The target is a cytochrome c6-like protein from Cyanobacteriota.

Target sequence: MQKFLKLVLVTFLFLISTLTPPANAENTINGEQIFSVHCAGCHINGSNIIRRGKNLQKKTLKKYGMDSLEAIEAIVTNGKNNMSAYKDRLSEQEIQDVAAYVLEQAEKGWR

Starting minibinder sequence: PPFTEEEFLEKFQTKYRNGKLTAETFKRILEEFYERNAGESEKKREKLRPLIDDLIEDYEEHPNLPGIDDFIKAMVSRLFEELEEAEQ

This is the structural model for those sequences.
Amino acid sequence: MQKFLKLVLVTFLFLISTLTPPANAENTINGEQIFSVHCAGCHINGSNIIRRGKNLQKKTLKKYGMDSLEAIEAIVTNGKNNMSAYKDRLSEQEIQDVAAYVLEQAEKGWR
Amino acid sequence: PPFTEEEFLEKFQTKYRNGKLTAETFKRILEEFYERNAGESEKKREKLRPLIDDLIEDYEEHPNLPGIDDFIKAMVSRLFEELEEAEQ
């Protein structure tokens, strides 16, 4: 009786772990929510209302060396120029999530 | 007398917090900044006018921007950066 229950439980836990969504997919769904609340005011549709040439399009991100998760996370964490830092307002995971969302949208052309 | 950066930031934040930052109010505050901080300086007027026009137009298109507090901080920082550069 106990061996069967432990086997079923272990099998069930294993099956659950294989059904978890990919980290990138889950991160970008949460990242979209964070972007809409905190970022869209300046960056709606991948724009930059404050510095019009520094938009979030893939070509622009590549031009300025910002086409990586690490580079975007650093900017969101620490701020840059007129953009405020978010390290005290967003968790590290939330910063990762929104950075992943930005890269996903840049690949799609913000469509 | 010209706005200080802190004074001008607070002017926008007060209107936003009271739910009174309409497109008309936004434009009025920026035009007041232009008159008081550029004055008769042709160099300041030339640097500020296109930025202010773009900001007014963008806000009129999207008056209920999420993250408006960070937008206001970035905008005010940018405007005073342009003023300082025009004085160099």

All structures and binding outcomes here are computed predictions rather than measurements.

## Variant 1: P66Y/D70N

In terms of predicted binding, P66Y/D70N is a large step backward from the reference, the best design so far, which at this point is the starting binder. Its loop residue P66 rests on target V37, while D70, on helix 4, hydrogen-bonds to target Y86 and forms a salt bridge with target R89. Asparagine gives up the charge, and tyrosine removes proline's restraint on the loop. Either could matter, but the variant has no reliable pose to inspect.

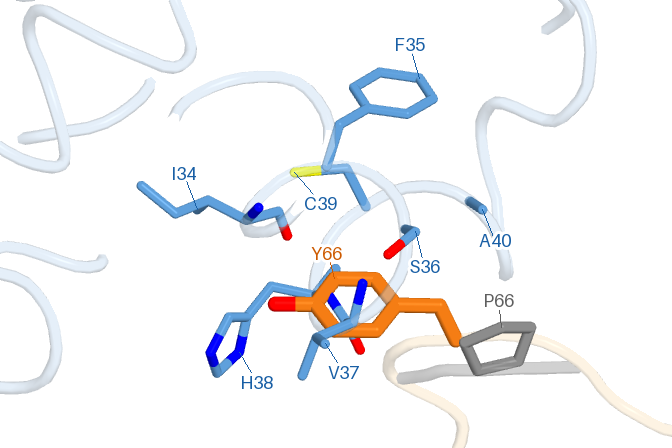
P66Y overlaid on the reference pose near target V37 and H38, with the old side chain gray, the new one orange and target residues blue. Only one of the repeated predictions is pictured each time, with dashes for its possible hydrogen bonds; the description keeps to bonds found in a majority of the models.

## Variant 2: D70T/F71I

The D70T/F71I variant is predicted to bind much more loosely than the reference. Binder F71 lays its ring against target C42 and I50, a hydrophobic contact right beside the polar ones of D70. Isoleucine keeps the greasiness but lacks the broad aromatic face, and threonine cannot form a salt bridge. With the variant's placement uncertain, these possible costs cannot be separated.

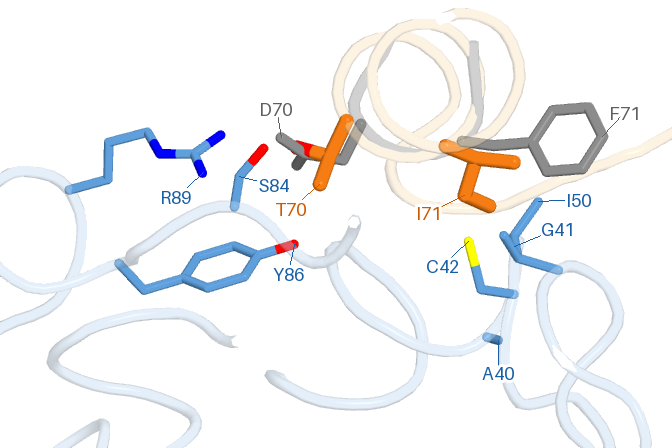
D70T/F71I overlaid on the reference pose, with target C42, I50, Y86 and R89.

## Variant 3: D70E/A74E

Predicted binding with D70E/A74E worsens sharply. Binder A74, one helical turn from D70, tucks its methyl group against target I50 and N82. Glutamate preserves the charge at position 70, but at 74 it brings both bulk and charge to a partly hydrophobic spot. That makes A74E a plausible culprit, although it is not isolated and no dependable complex emerges.

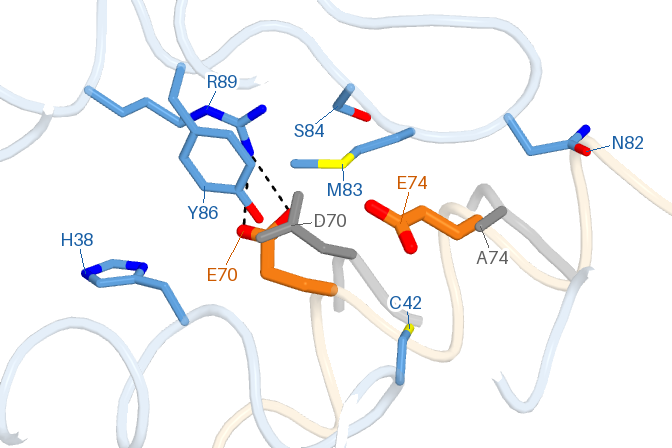
D70E/A74E beside target N82, S84, Y86 and R89.

## Variant 4: L55F/F71R

For modelled binding, L55F/F71R is a major setback relative to the reference. Binder L55, on helix 3, only grazes target I49 and I50, whereas F71 sits firmly against target C42 and I50. Arginine would put a charge on that nonpolar patch, presumably at a cost in desolvation. This is an inference from the reference, since the variant cannot be placed with confidence.

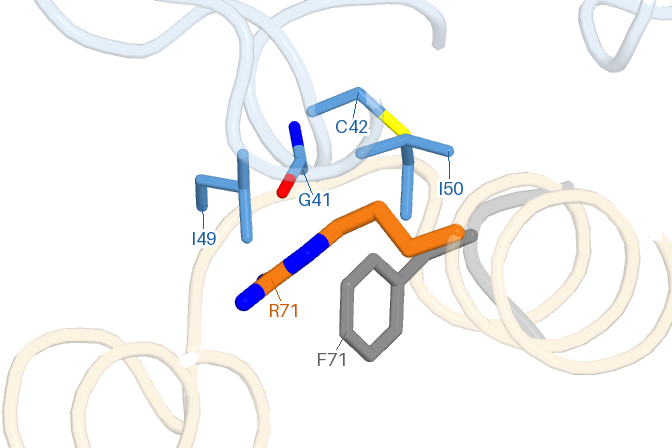
F71R overlaid on the reference pose, with target C42, I49 and I50.

## Variant 5: S41N/H62I

S41N/H62I is expected to bind about as well as the reference. Binder position 41 lies in a loop and makes no lasting target contact with either side chain. Binder H62 leans on target I44; isoleucine loses that contact and merely brushes target G41 and I49, while binder F71 gains packing against I49. The loss and gain may offset each other, and neither mutation is kept.

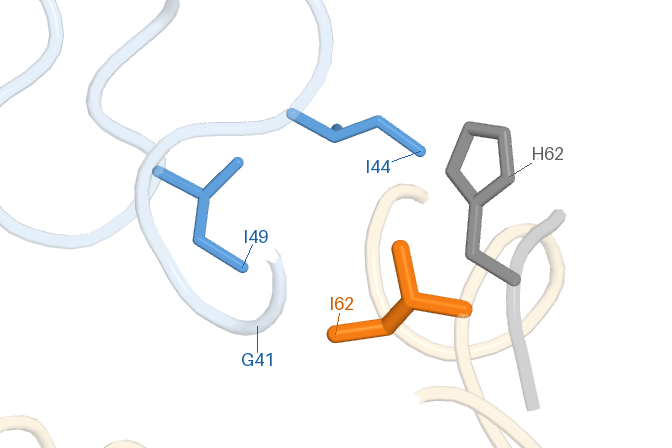
H62I near target G41, I44 and I49.

## Variant 6: D70Y/F71W

Computed binding with D70Y/F71W falls steeply. Tyrosine removes the carboxylate that pairs with target R89, and tryptophan enlarges the ring lying on target C42 and I50. Two larger neighbours could well hold helix 4 off the surface, though there is no trustworthy pose to confirm it.

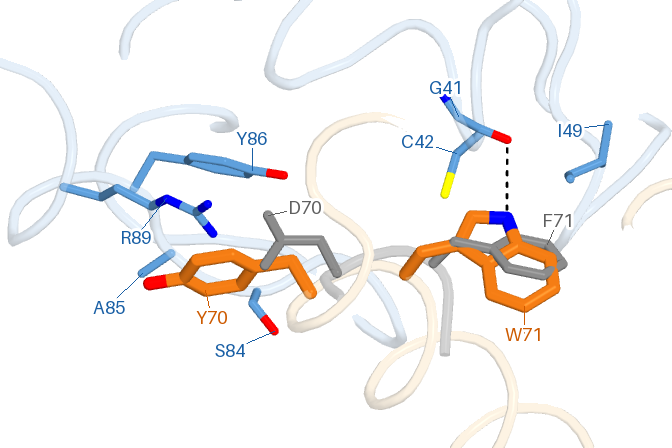
D70Y/F71W with target C42, I49, Y86 and R89.

## Variant 7: D58Q/R78Y

In predicted binding, D58Q/R78Y is neither a gain nor a loss relative to the reference. Binder Q58 contacts target I49 just as aspartate does. Binder Y78 keeps arginine's packing against target I50, R51 and N82 while removing a positive charge close to R51. Elsewhere, binder D70 gains a hydrogen bond to target S84, and binder A74 loses touch with target I50. Neither original charge appears essential in this pairing, but the reference stays unchanged.

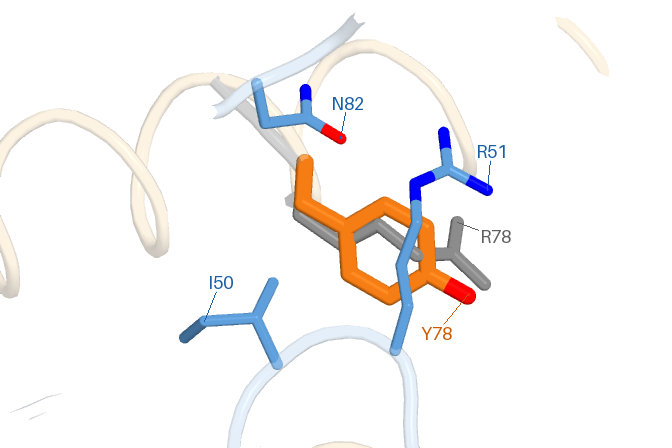
R78Y against target I50, R51 and N82.

## Variant 8: F71W/K73R

The prediction for F71W/K73R is a looser binder than the reference. Binder K73 only skims target S84, and arginine conserves its charge, so suspicion falls on the larger ring at 71. The space by target C42 and I50 may suit phenylalanine better than tryptophan. Still, the bound arrangement is uncertain, and K73R cannot be excluded.

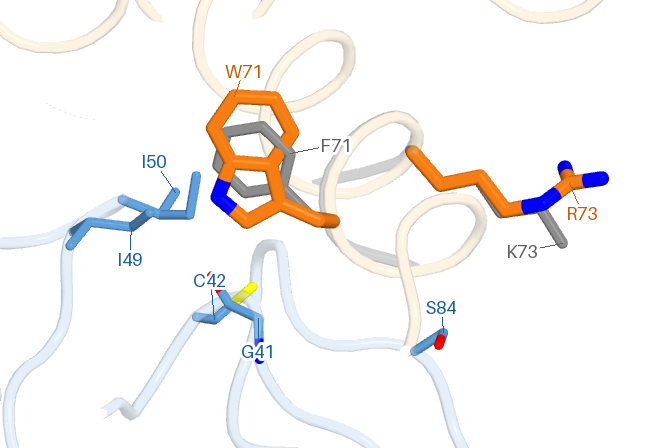
F71W/K73R with target C42, I49, I50 and S84.

## Variant 9: M75Y/R78T

Modelled binding with M75Y/R78T deteriorates badly. In the reference, binder M75 lies at the edge of target I50, and binder R78 stretches across target I50, R51 and N82. Threonine is probably too short to cover that surface, and its branching is unfavourable in a helix; tyrosine at 75 might also crowd the interface. No convincing pose is available to distinguish these explanations.

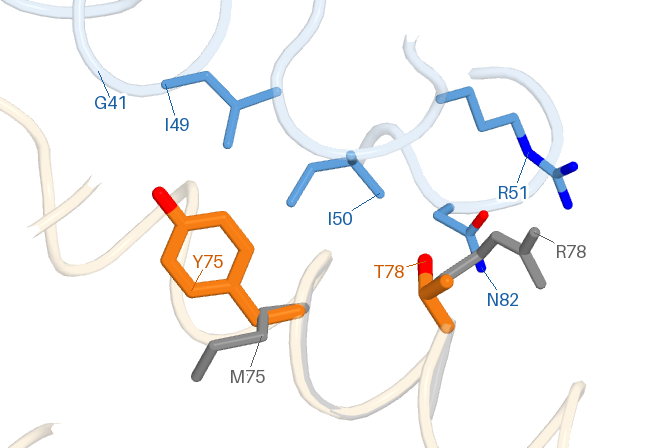
M75Y/R78T overlaid on the reference pose, with target I50, R51 and N82.

## Variant 10: D54Y/R78Q

In terms of computed binding, D54Y/R78Q is a step backward from the reference. Binder D54, on helix 3, forms a salt bridge with target R52 that tyrosine cannot replace. Glutamine at 78 removes the like charge beside target R51, but offers less packing surface than arginine or tyrosine. Any electrostatic relief seems to be outweighed, though the variant's docking is too doubtful to say how.

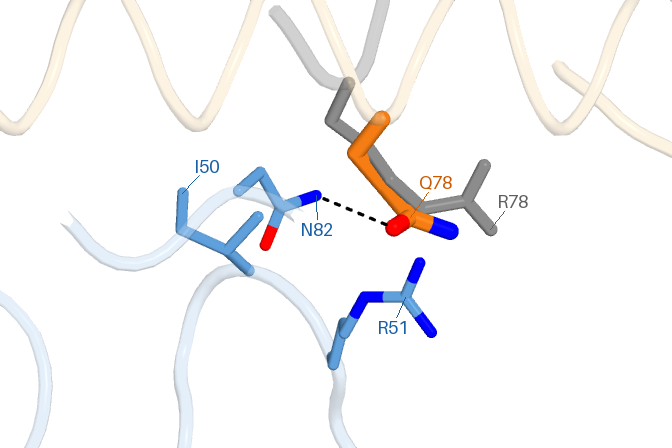
R78Q beside target I50, R51 and N82.

## Variant 11: D58H/I68M

D58H/I68M is predicted to bind much more tightly than the reference. Binder H58 retains the contact with target I49 and adds a hydrogen bond to the backbone of target G41. Glycine leaves its backbone accessible, and histidine is well suited to packing with its ring while bonding through a nitrogen. Binder M68 just reaches the same glycine, whereas I68 has no persistent target contact.

The surroundings adjust too: binder F71 now also lies against target G41 and I49, while binder L65 leaves G41. The new hydrogen bond is an attractive explanation, but the mutations arrive together. Both are carried forward in the new reference.

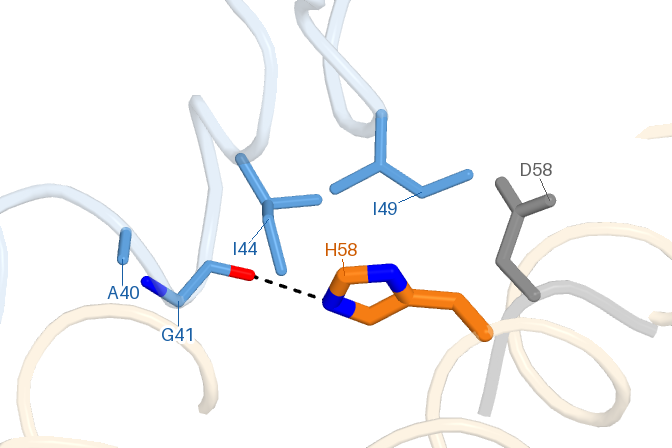
D58H with target A40, G41, I44 and I49.

## Variant 12: H58I/A74Q

Predicted binding with H58I/A74Q drops far below that of the new reference. An isoleucine side chain cannot make histidine's hydrogen bond to target G41, and glutamine needs more room than alanine against target I50 and N82. The variant may therefore disturb helices 3 and 4 at once, and it settles into no reliable pose.

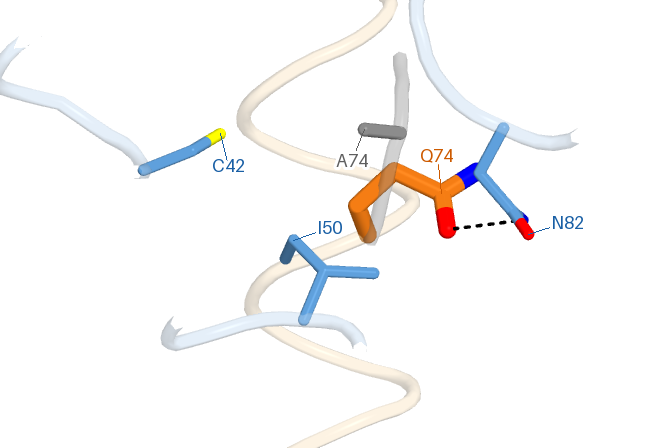
A74Q near target C42, I50 and N82.

## Variant 13: H58S/D70E

As far as modelled binding goes, H58S/D70E loses ground to the reference. Binder S58 still contacts target I49, but hydrogen-bonds to target R52 instead of the G41 backbone. Binder E70 retains the salt bridge with target R89 and the packing against target Y86, yet loses the hydrogen bond to that tyrosine. Charge and packing survive, which suggests that the particular hydrogen bonds matter at one or both sites.

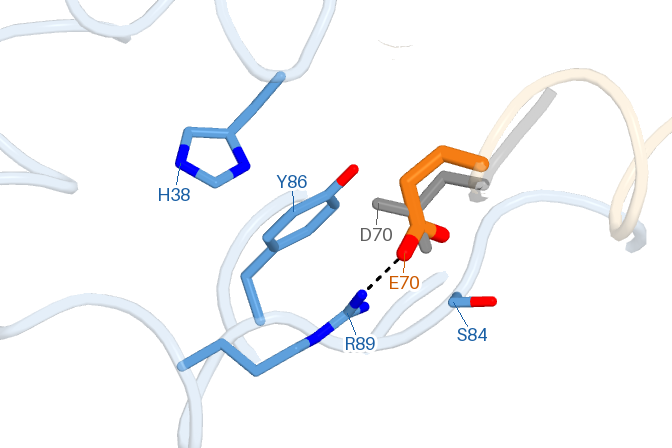
D70E with target H38, S84, Y86 and R89.

## Variant 14: H62V/E81M

H62V/E81M is expected to be a weaker binder than the reference. Binder E81, on helix 4, forms a salt bridge with target R51 and a hydrogen bond to target N82; methionine makes only glancing contact with them. Valine at 62 loses target I44. Binder H58 and F71 also let go of target G41 as binder L65 returns to it, so the cost may extend beyond the mutated positions.

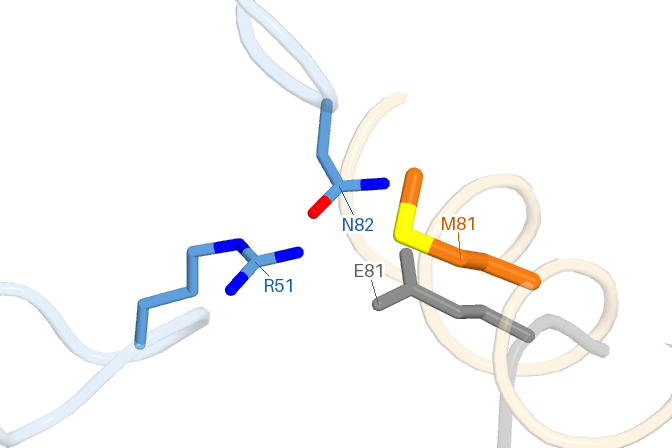
E81M beside target R51 and N82.

## Variant 15: L55Y/G67S

Computed binding with L55Y/G67S improves. Where leucine hardly reaches target I49 and I50, binder Y55 lies against both, its larger ring suiting this hydrophobic surface. Binder G67 only brushes target V37 in the reference; serine contacts target H38 and hydrogen-bonds to the backbone of target G41. Binder L65 also picks up target A40. Either mutation could contribute, and both pass into the new reference.

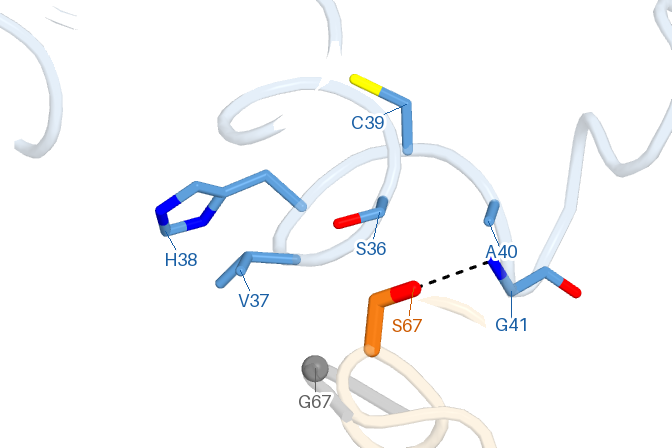
G67S with target V37, H38, A40 and G41.

## Variant 16: E40K/S67G

In terms of predicted binding, E40K/S67G is level with the reference. Binder position 40 has no stable target contact before or after. Restoring glycine at 67 gives up the target H38 contact and G41 hydrogen bond at no evident cost. Unless E40K somehow compensates, this points to L55Y as the main source of the preceding gain. The reference retains E40 and S67.

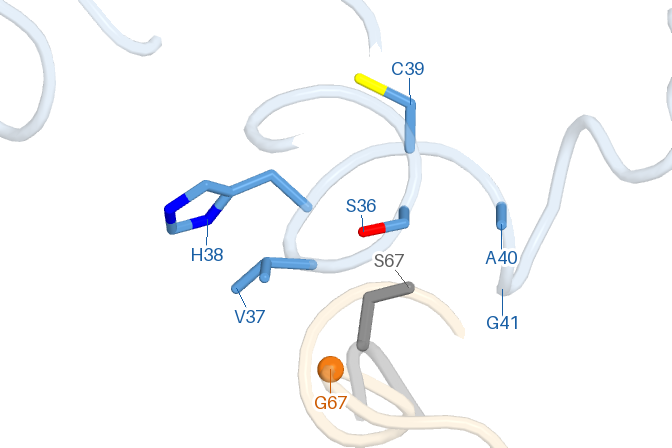
S67G near target V37, H38, A40 and G41.

## Variant 17: D70S/A74L

The D70S/A74L variant is modelled as a far looser binder than the reference. Serine cannot supply aspartate's charge to target R89 and may be too short to reach target Y86. Leucine is hydrophobic and favours helices, but is considerably bulkier than the alanine nestled against target I50 and N82. Lost pairing and crowding are both plausible, with no secure pose to decide between them.

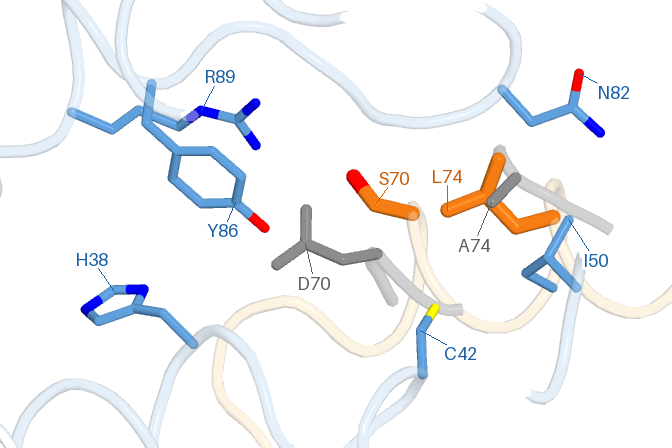
D70S/A74L with target I50, N82, Y86 and R89.

## Variant 18: P66Y/A74Y

Predicted binding with P66Y/A74Y worsens greatly. Binder Y66 keeps proline's contact with target V37. Binder Y74 retains target I50 and N82, extends to target M83 and S84, and hydrogen-bonds to target S84 and Y86. Meanwhile, binder Y55 loses its packing against target I50, as does binder S77 against target N82. The large ring may gain its contacts by displacing its neighbours, although the contacts alone do not explain so large a drop, and losing the proline may also count.

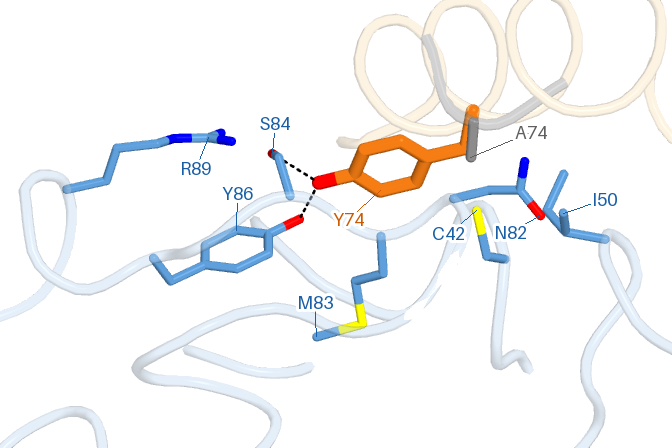
A74Y among target I50, N82, M83, S84 and Y86.

## The final design

The best design is variant 15, which carries L55Y/D58H/G67S/I68M and is predicted to bind far better than the start.

Final sequence: PPFTEEEFLEKFQTKYRNGKLTAETFKRILEEFYERNAGESEKKREKLRPLIDDYIEHYEEHPNLPSMDDFIKAMVSRLFEELEEAEQ

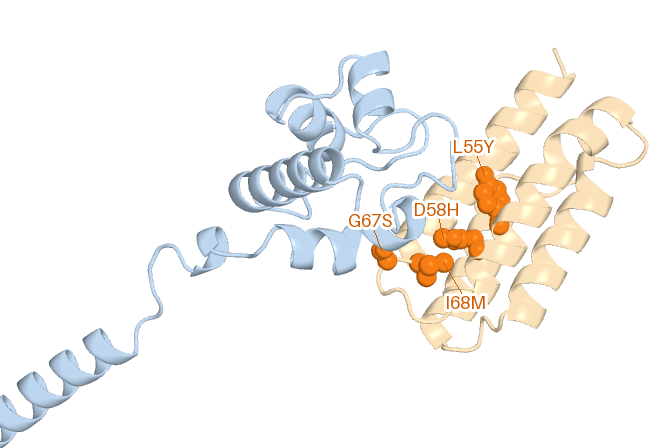
The whole final complex, with the target pale blue, the binder pale orange and side chains that differ from the start as orange spheres.

## What this target wants from a binder

The predictions favour aromatic packing over target C42, I49 and I50, supplied by binder F71 and Y55, together with a histidine at binder position 58 that touches target I49 and hydrogen-bonds to the target G41 backbone. In the binder's loop, H62, L65 and P66 cover target I44, A40 and V37, while position 67 appears to accept serine or glycine.

Around that centre, they favour acids facing the target's arginines: binder D54 with target R52, binder E81 with target R51, and binder D70 with target R89. Aspartate at 70 also makes a hydrogen bond to target Y86 that glutamate misses. Along helix 4, the preferred pattern is a small alanine at 74, a serine at 77 bonding to target N82, and a long or broad side chain at 78, arginine or possibly tyrosine.

The changes to avoid are enlarging binder A74, replacing F71, shortening R78 and removing those acids. Each was tested only alongside another mutation, so these are trends in predicted binding, best supported at positions 70, 71 and 74.